# Substitutions at a nanobody interface with ribosomal protein S8

The starting design is a nanobody (VHH) modelled against ribosomal protein S8 from Chloropicon, with its three CDR loops lying across a helix and the neighbouring strand.

Target sequence: MNTFSNFYSRVQNAQRLGDPLVSMPWTHKTWRLAIALKRLKYIEDFEISSKSEKSKGNFKKDFPKILLHLIPGGFSYLKQVSKPSRRVYRKAKDIKIHERPYGSFIVSTNLGLLSCQEAKTMNLGGEVLCEVY

Starting binder sequence: QLQLQESGPGLVKPSETLSLTCTVSGGFSFSSTITWGWIRQPPGKGLEWIGHIYSLGLTEYEPSLENRVTISVDTSKNQFSLKLSSVTAADTAVYYCARQDYMKLELHRGQGTLVTVSS

Numbering is sequential along each chain and follows no antibody scheme. All structures are computed, as is every judgement of whether a change strengthens, weakens or preserves binding.

Target W31 sits at the centre of the site, met by binder S32, T35, Y54 and Y102. CDR1 also reaches target I35 and F46, while CDR2 covers target W26, H28, I48, S49 and P64. In CDR3, M103 and L105 lie over target K38, R39 and L114.

## The loops around target W31

Round 1. Following S32W+M103Y, the binder is predicted to hold the target less tightly than the starting design does. Binder S32 has a backbone hydrogen bond to target W31 and rests against F46, while binder M103 lies along target K38 and R39. The variant cannot be placed reliably, so its contacts are unknown. The rings may be too bulky, but neither can be blamed alone.

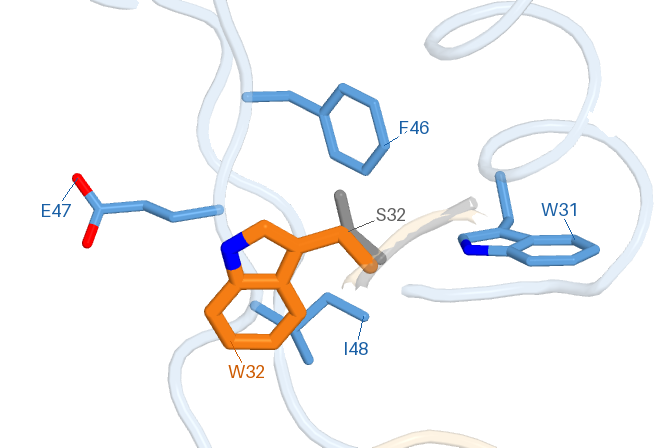
S32W beside target W31, F46, E47 and I48, with the old side chain in gray, the new one in orange and target residues in blue. Here and below, any dashes link polar atoms that lie close in one sampled model; only those that persist from model to model count as bonds in the text.

Round 2. The predicted outcome of L56G+L58I is a loss of binding. In the starting design, L56 covers target I48 and S49, and L58 covers target W26 and P64. No dependable pose emerges for the variant. Glycine removes a side chain and isoleucine moves a branch toward the backbone, so either could loosen the fit of CDR2.

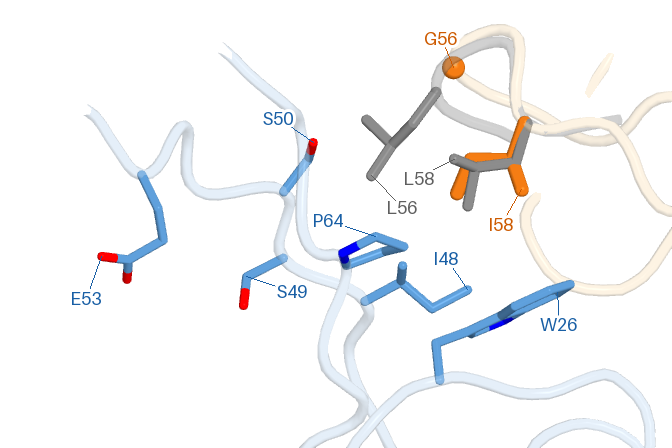
L56G+L58I with target W26, I48, S49 and P64.

Round 3. With S32K+T35S, the computed affinity rises. Binder K32 keeps the backbone hydrogen bond to target W31 and the packing against F46, and adds a salt bridge to target D45 and a hydrogen bond to the F46 backbone. It also comes near the like charge of target K38. Binder S35 only grazes target W31, where threonine sat against it.

Elsewhere, binder Y54 gains contact with target H28 and binder Y102 with target R32, while binder E60 loses its hydrogen bond to H28. The lysine's polar contacts plausibly outweigh the costs, though the two substitutions are not separated. Both carry forward in the current lead.

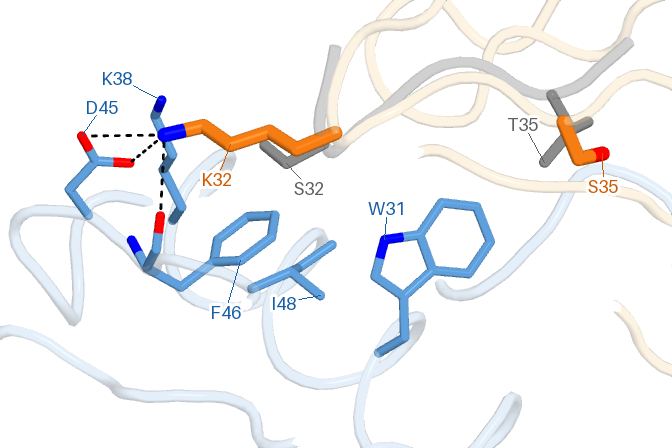
S32K+T35S with target W31, K38, D45 and F46.

## The CDR2 and CDR3 flanks

Round 4. Following L56I+L58R, the binder is expected to bind far less tightly than the current lead. The leucines cover a largely nonpolar surface that includes target W26, I48 and P64, and the variant has no trustworthy placement. A charge on that surface, or altered branching beside it, may be unfavourable.

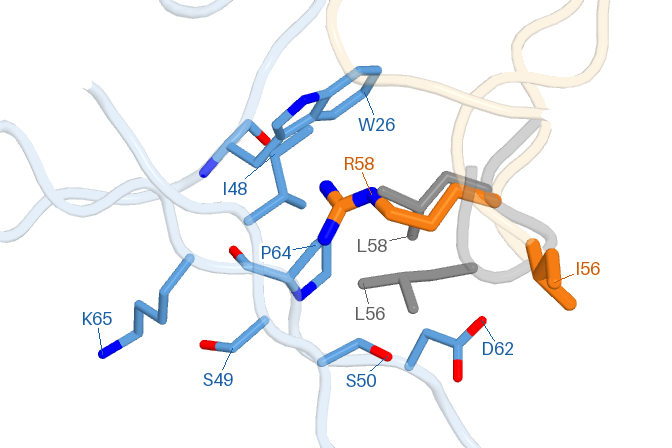
L56I+L58R laid onto the earlier design's pose, near target W26, I48, S49 and P64.

Round 5. The outcome of E60S+L105G is a large predicted loss of binding. In the current lead, E60 leans on target H28, and L105 on target R39 and L114. Both replacements are shorter and could remove support at the two flanks, but the modelled pose is too uncertain to show this.

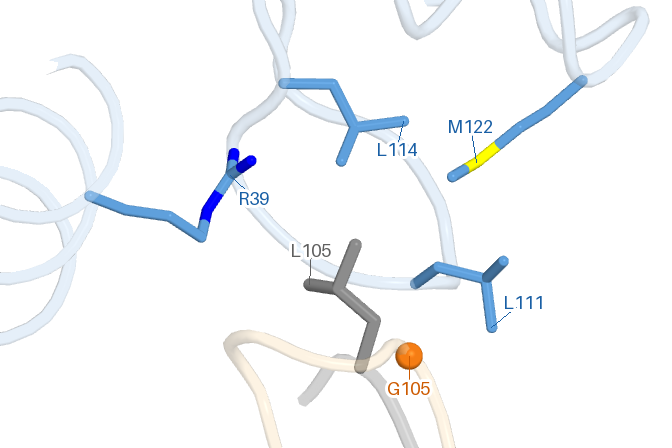
L105G laid onto the earlier design's pose, near target R39, L111, L114 and M122.

## The rim and the loop around target L111

Round 6. With F30M+L107V, the predicted affinity rises. Binder position 30, in CDR1, has no persistent target contact before or after. Binder L107, in CDR3, has none either, and V107 only brushes target L111. These contacts do not explain the gain. Both substitutions join the current lead.

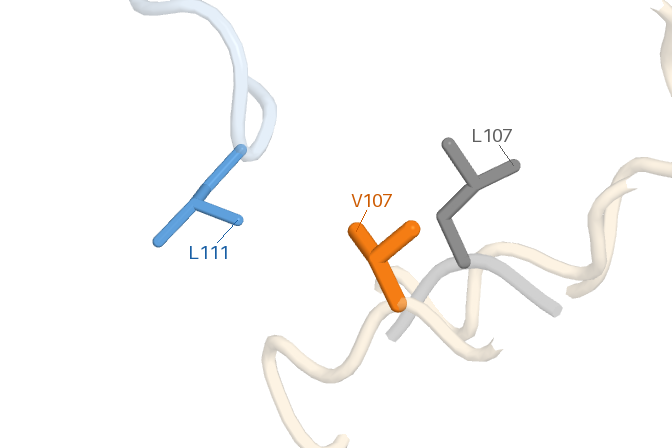
L107V beside target L111.

Round 7. Following Y102L+V107I, modelled binding is much weaker. Binder Y102 spans target W31, I35 and G112, whereas leucine keeps W31 and I35 but no longer reaches G112. Binder I107 makes only glancing contact with target N110 and L111. Losing the broad aromatic ring seems the likelier cause, although the pairing leaves that open.

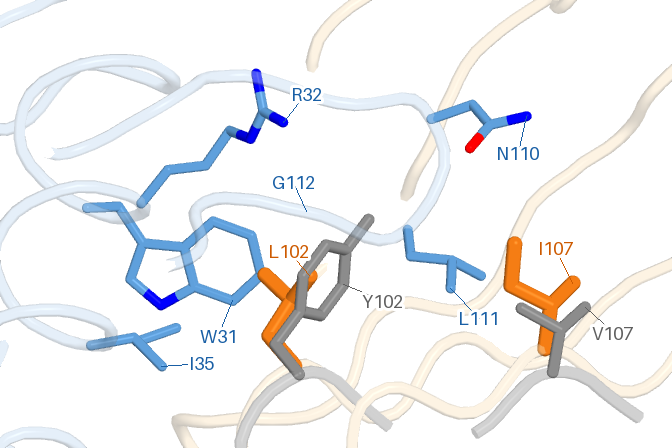
Y102L+V107I with target W31, I35, N110, L111 and G112.

## The aromatic patch of target W26, W31 and F46

Round 8. The computed outcome of K32F+S55Q is a large loss of binding. Binder F32 keeps the backbone hydrogen bond to target W31 and lies against F46 and I48, but gives up the D45 salt bridge and the bond to the F46 backbone. In CDR2, S55 touches target W26 and hydrogen bonds to W31, while Q55 makes no lasting contact.

Binder T33 and M103 also lose target I35. Binder E60 gains a hydrogen bond to target H28 and a salt bridge to target R32, apparently too little to compensate.

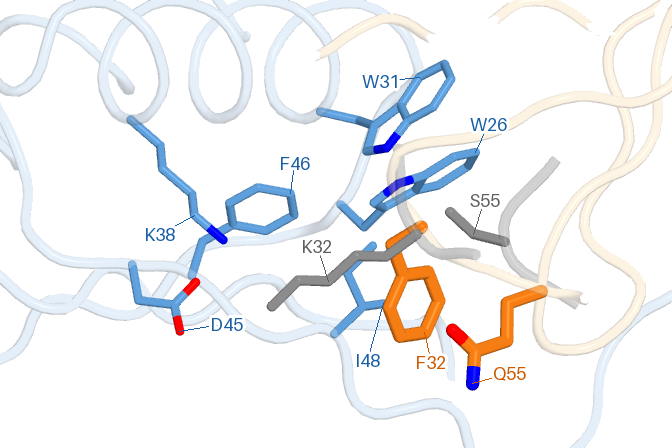
K32F+S55Q with target W26, W31, D45, F46 and I48.

Round 9. With Y54T+Q100I, the predicted affinity falls sharply. Binder Y54 lies against target W26, H28 and W31 and hydrogen bonds to the H28 backbone. Binder Q100, in CDR3, bonds to the backbone of target N110 and L111. The variant's position is unresolved, but threonine is unlikely to cover what the ring does, and an isoleucine side chain cannot form hydrogen bonds.

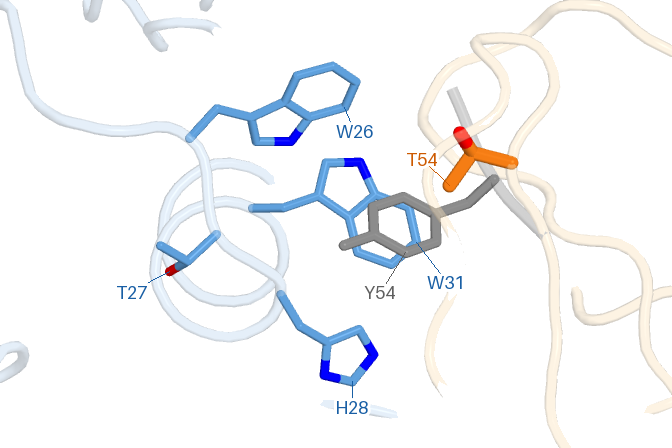
Y54T laid onto the earlier design's pose, near target W26, T27, H28 and W31.

## Along the helix at target I35, K38 and R39

Round 10. Following L105W, the binder is predicted to bind less tightly. Tryptophan retains the leucine's contacts with target R39, L114 and M122 and adds L111 and E118, while binder L56 picks up target S50. The contacts do not account for the loss: touching more of the target is no guarantee of improvement.

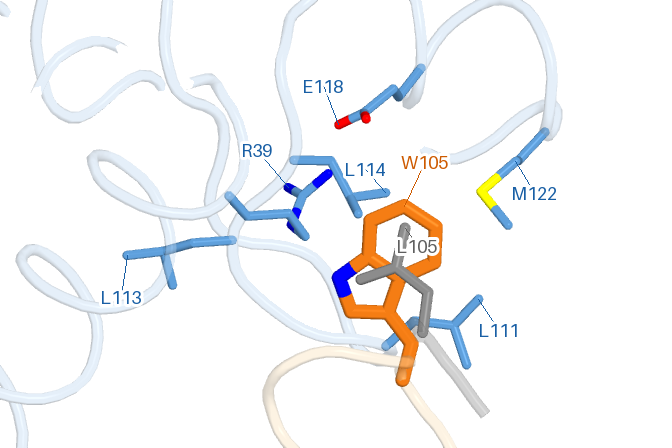
L105W with target R39, L111, L114, E118 and M122.

Round 11. The expected outcome of T33S+Q100S is a large loss of binding. Binder T33 sits against target I35 and F46, and binder Q100 bonds to the target backbone at N110 and L111. No reliable pose is found. Serine lacks both the threonine's methyl group and the glutamine's reach, and either could matter.

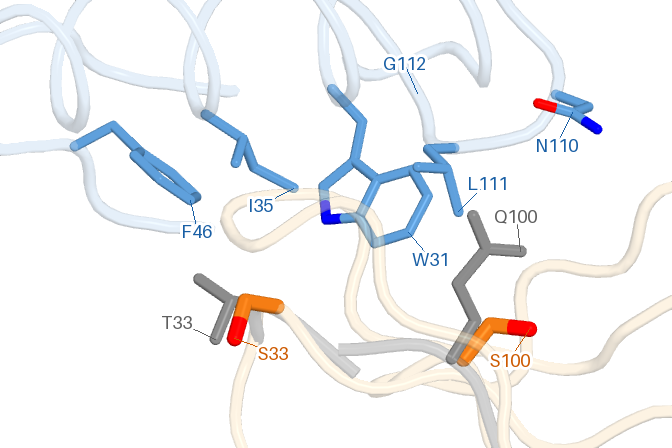
T33S+Q100S laid onto the earlier design's pose, near target I35, F46, N110 and L111.

Round 12. With T33Y, the modelled affinity rises. Tyrosine preserves the packing against target I35 and F46 and adds a hydrogen bond to target K38. The gain belongs to this one substitution, probably because a ring with a polar tip suits a nonpolar patch bordered by a lysine. Y33 enters the current lead.

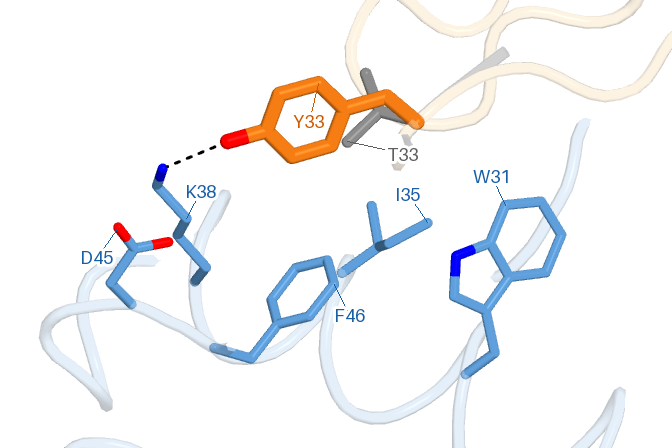
T33Y with target I35, K38 and F46.

## The target strand from D45 to S49 and nearby W26

Round 13. Following K32P, predicted binding is far weaker. Proline keeps the backbone hydrogen bond to target W31 but loses the D45 salt bridge and all contact with F46. Binder Y33 also loses target I35, and binder Y102 loses target R32. This suggests that the lysine's contacts are worth more than any repulsion from target K38, though proline may also distort CDR1.

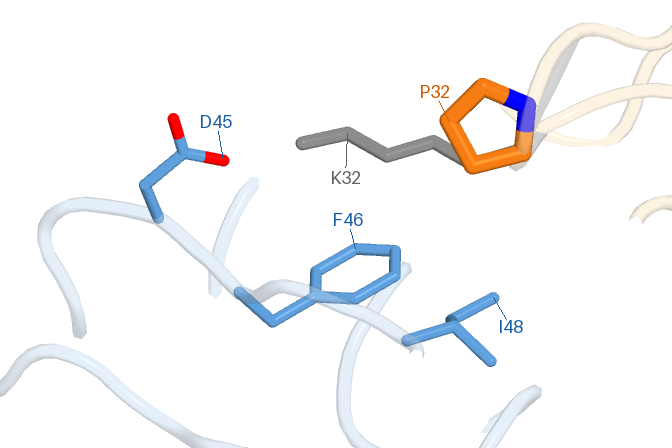
K32P with target D45, F46 and I48.

Round 14. The outcome of L56F+L58D is a computed loss of binding. Binder L56 runs along target I48, S49 and S50, whereas F56 touches W26 and I48. Binder D58 loses target P64 and only skims W26. Reduced cover of the strand and a short, charged group on a nonpolar patch are both plausible causes.

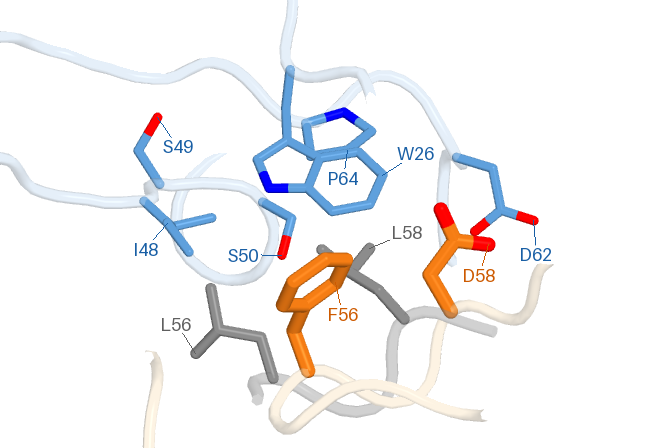
L56F+L58D with target W26, I48, S49, S50 and P64.

Round 15. With L58E, the predicted affinity falls. Glutamate still rests against target W26 and P64, so the difference probably lies in chemistry. A carboxylate is costly to take out of water, and it gains no salt bridge here.

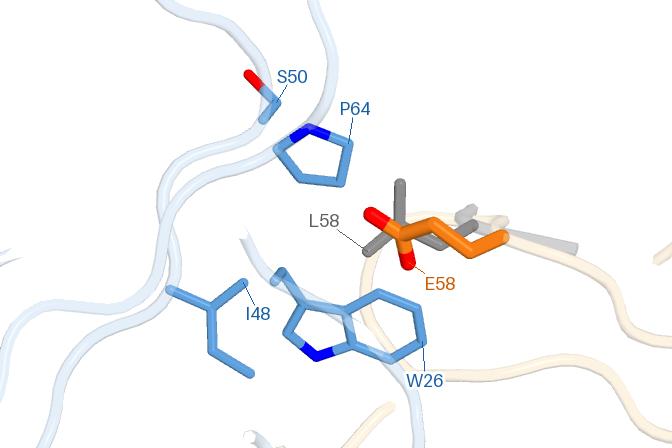
L58E with target W26, I48, S50 and P64.

Round 16. Following Y54T+L105D, the binder is expected to bind much less tightly. In the current lead, Y54 nestles among target W26, H28 and W31, and L105 meets target R39 and L114. The variant yields no credible placement. Lost packing at either site could be responsible, and any attraction between aspartate and R39 appears not to make up for it.

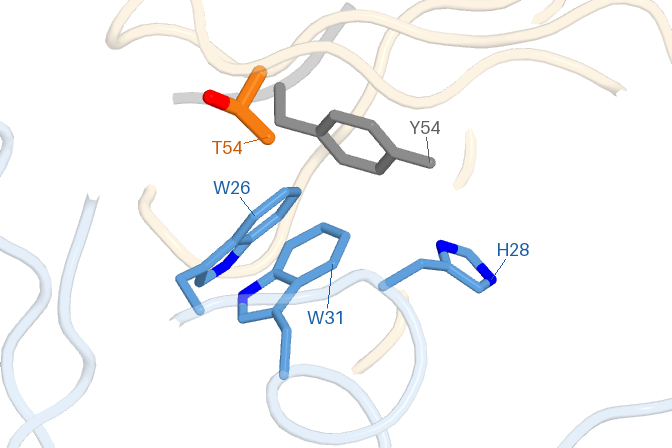
Y54T with target W26, H28 and W31.

## The whole interface

The best design is the lead from round 12, carrying F30M+S32K+T33Y+T35S+L107V. It is predicted to bind far better than the starting design, with moderate confidence in the modelled interface.

Final binder sequence: QLQLQESGPGLVKPSETLSLTCTVSGGFSMSKYISWGWIRQPPGKGLEWIGHIYSLGLTEYEPSLENRVTISVDTSKNQFSLKLSSVTAADTAVYYCARQDYMKLEVHRGQGTLVTVSS

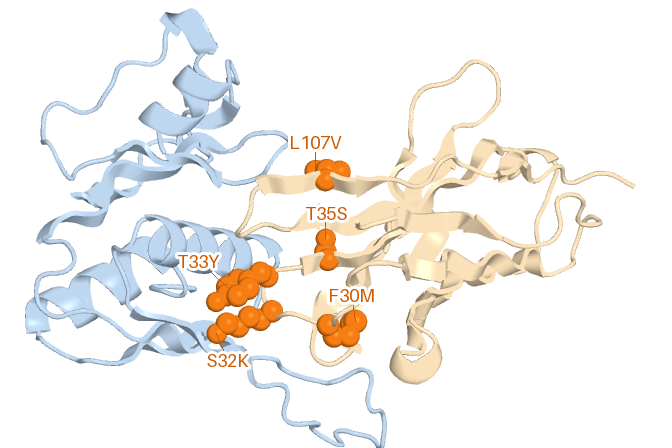
The final complex, with the target in pale blue, the binder in pale orange and side chains that differ from the start as orange spheres.

In CDR1, the predictions favor side chains that combine packing with a polar tip: lysine at binder 32 for target D45 and F46, and tyrosine at binder 33 for target I35, F46 and K38. Around target W31, they favor keeping the binder's aromatic Y54 and Y102. On the flanks they favor medium-sized nonpolar side chains, namely binder L56, L58, M103 and L105, along with the polar S55, E60 and Q100. Much of this rests on paired substitutions, and the individual worth of binder M30, S35 and V107 is unknown.

The clearest things to avoid, each tested alone, are proline at binder 32, glutamate at 58 and tryptophan at 105. The paired rounds also argue against other charges facing target W26 and P64, and against shrinking the side chains that cover the target's aromatic patch or reach its N110 to G112 loop.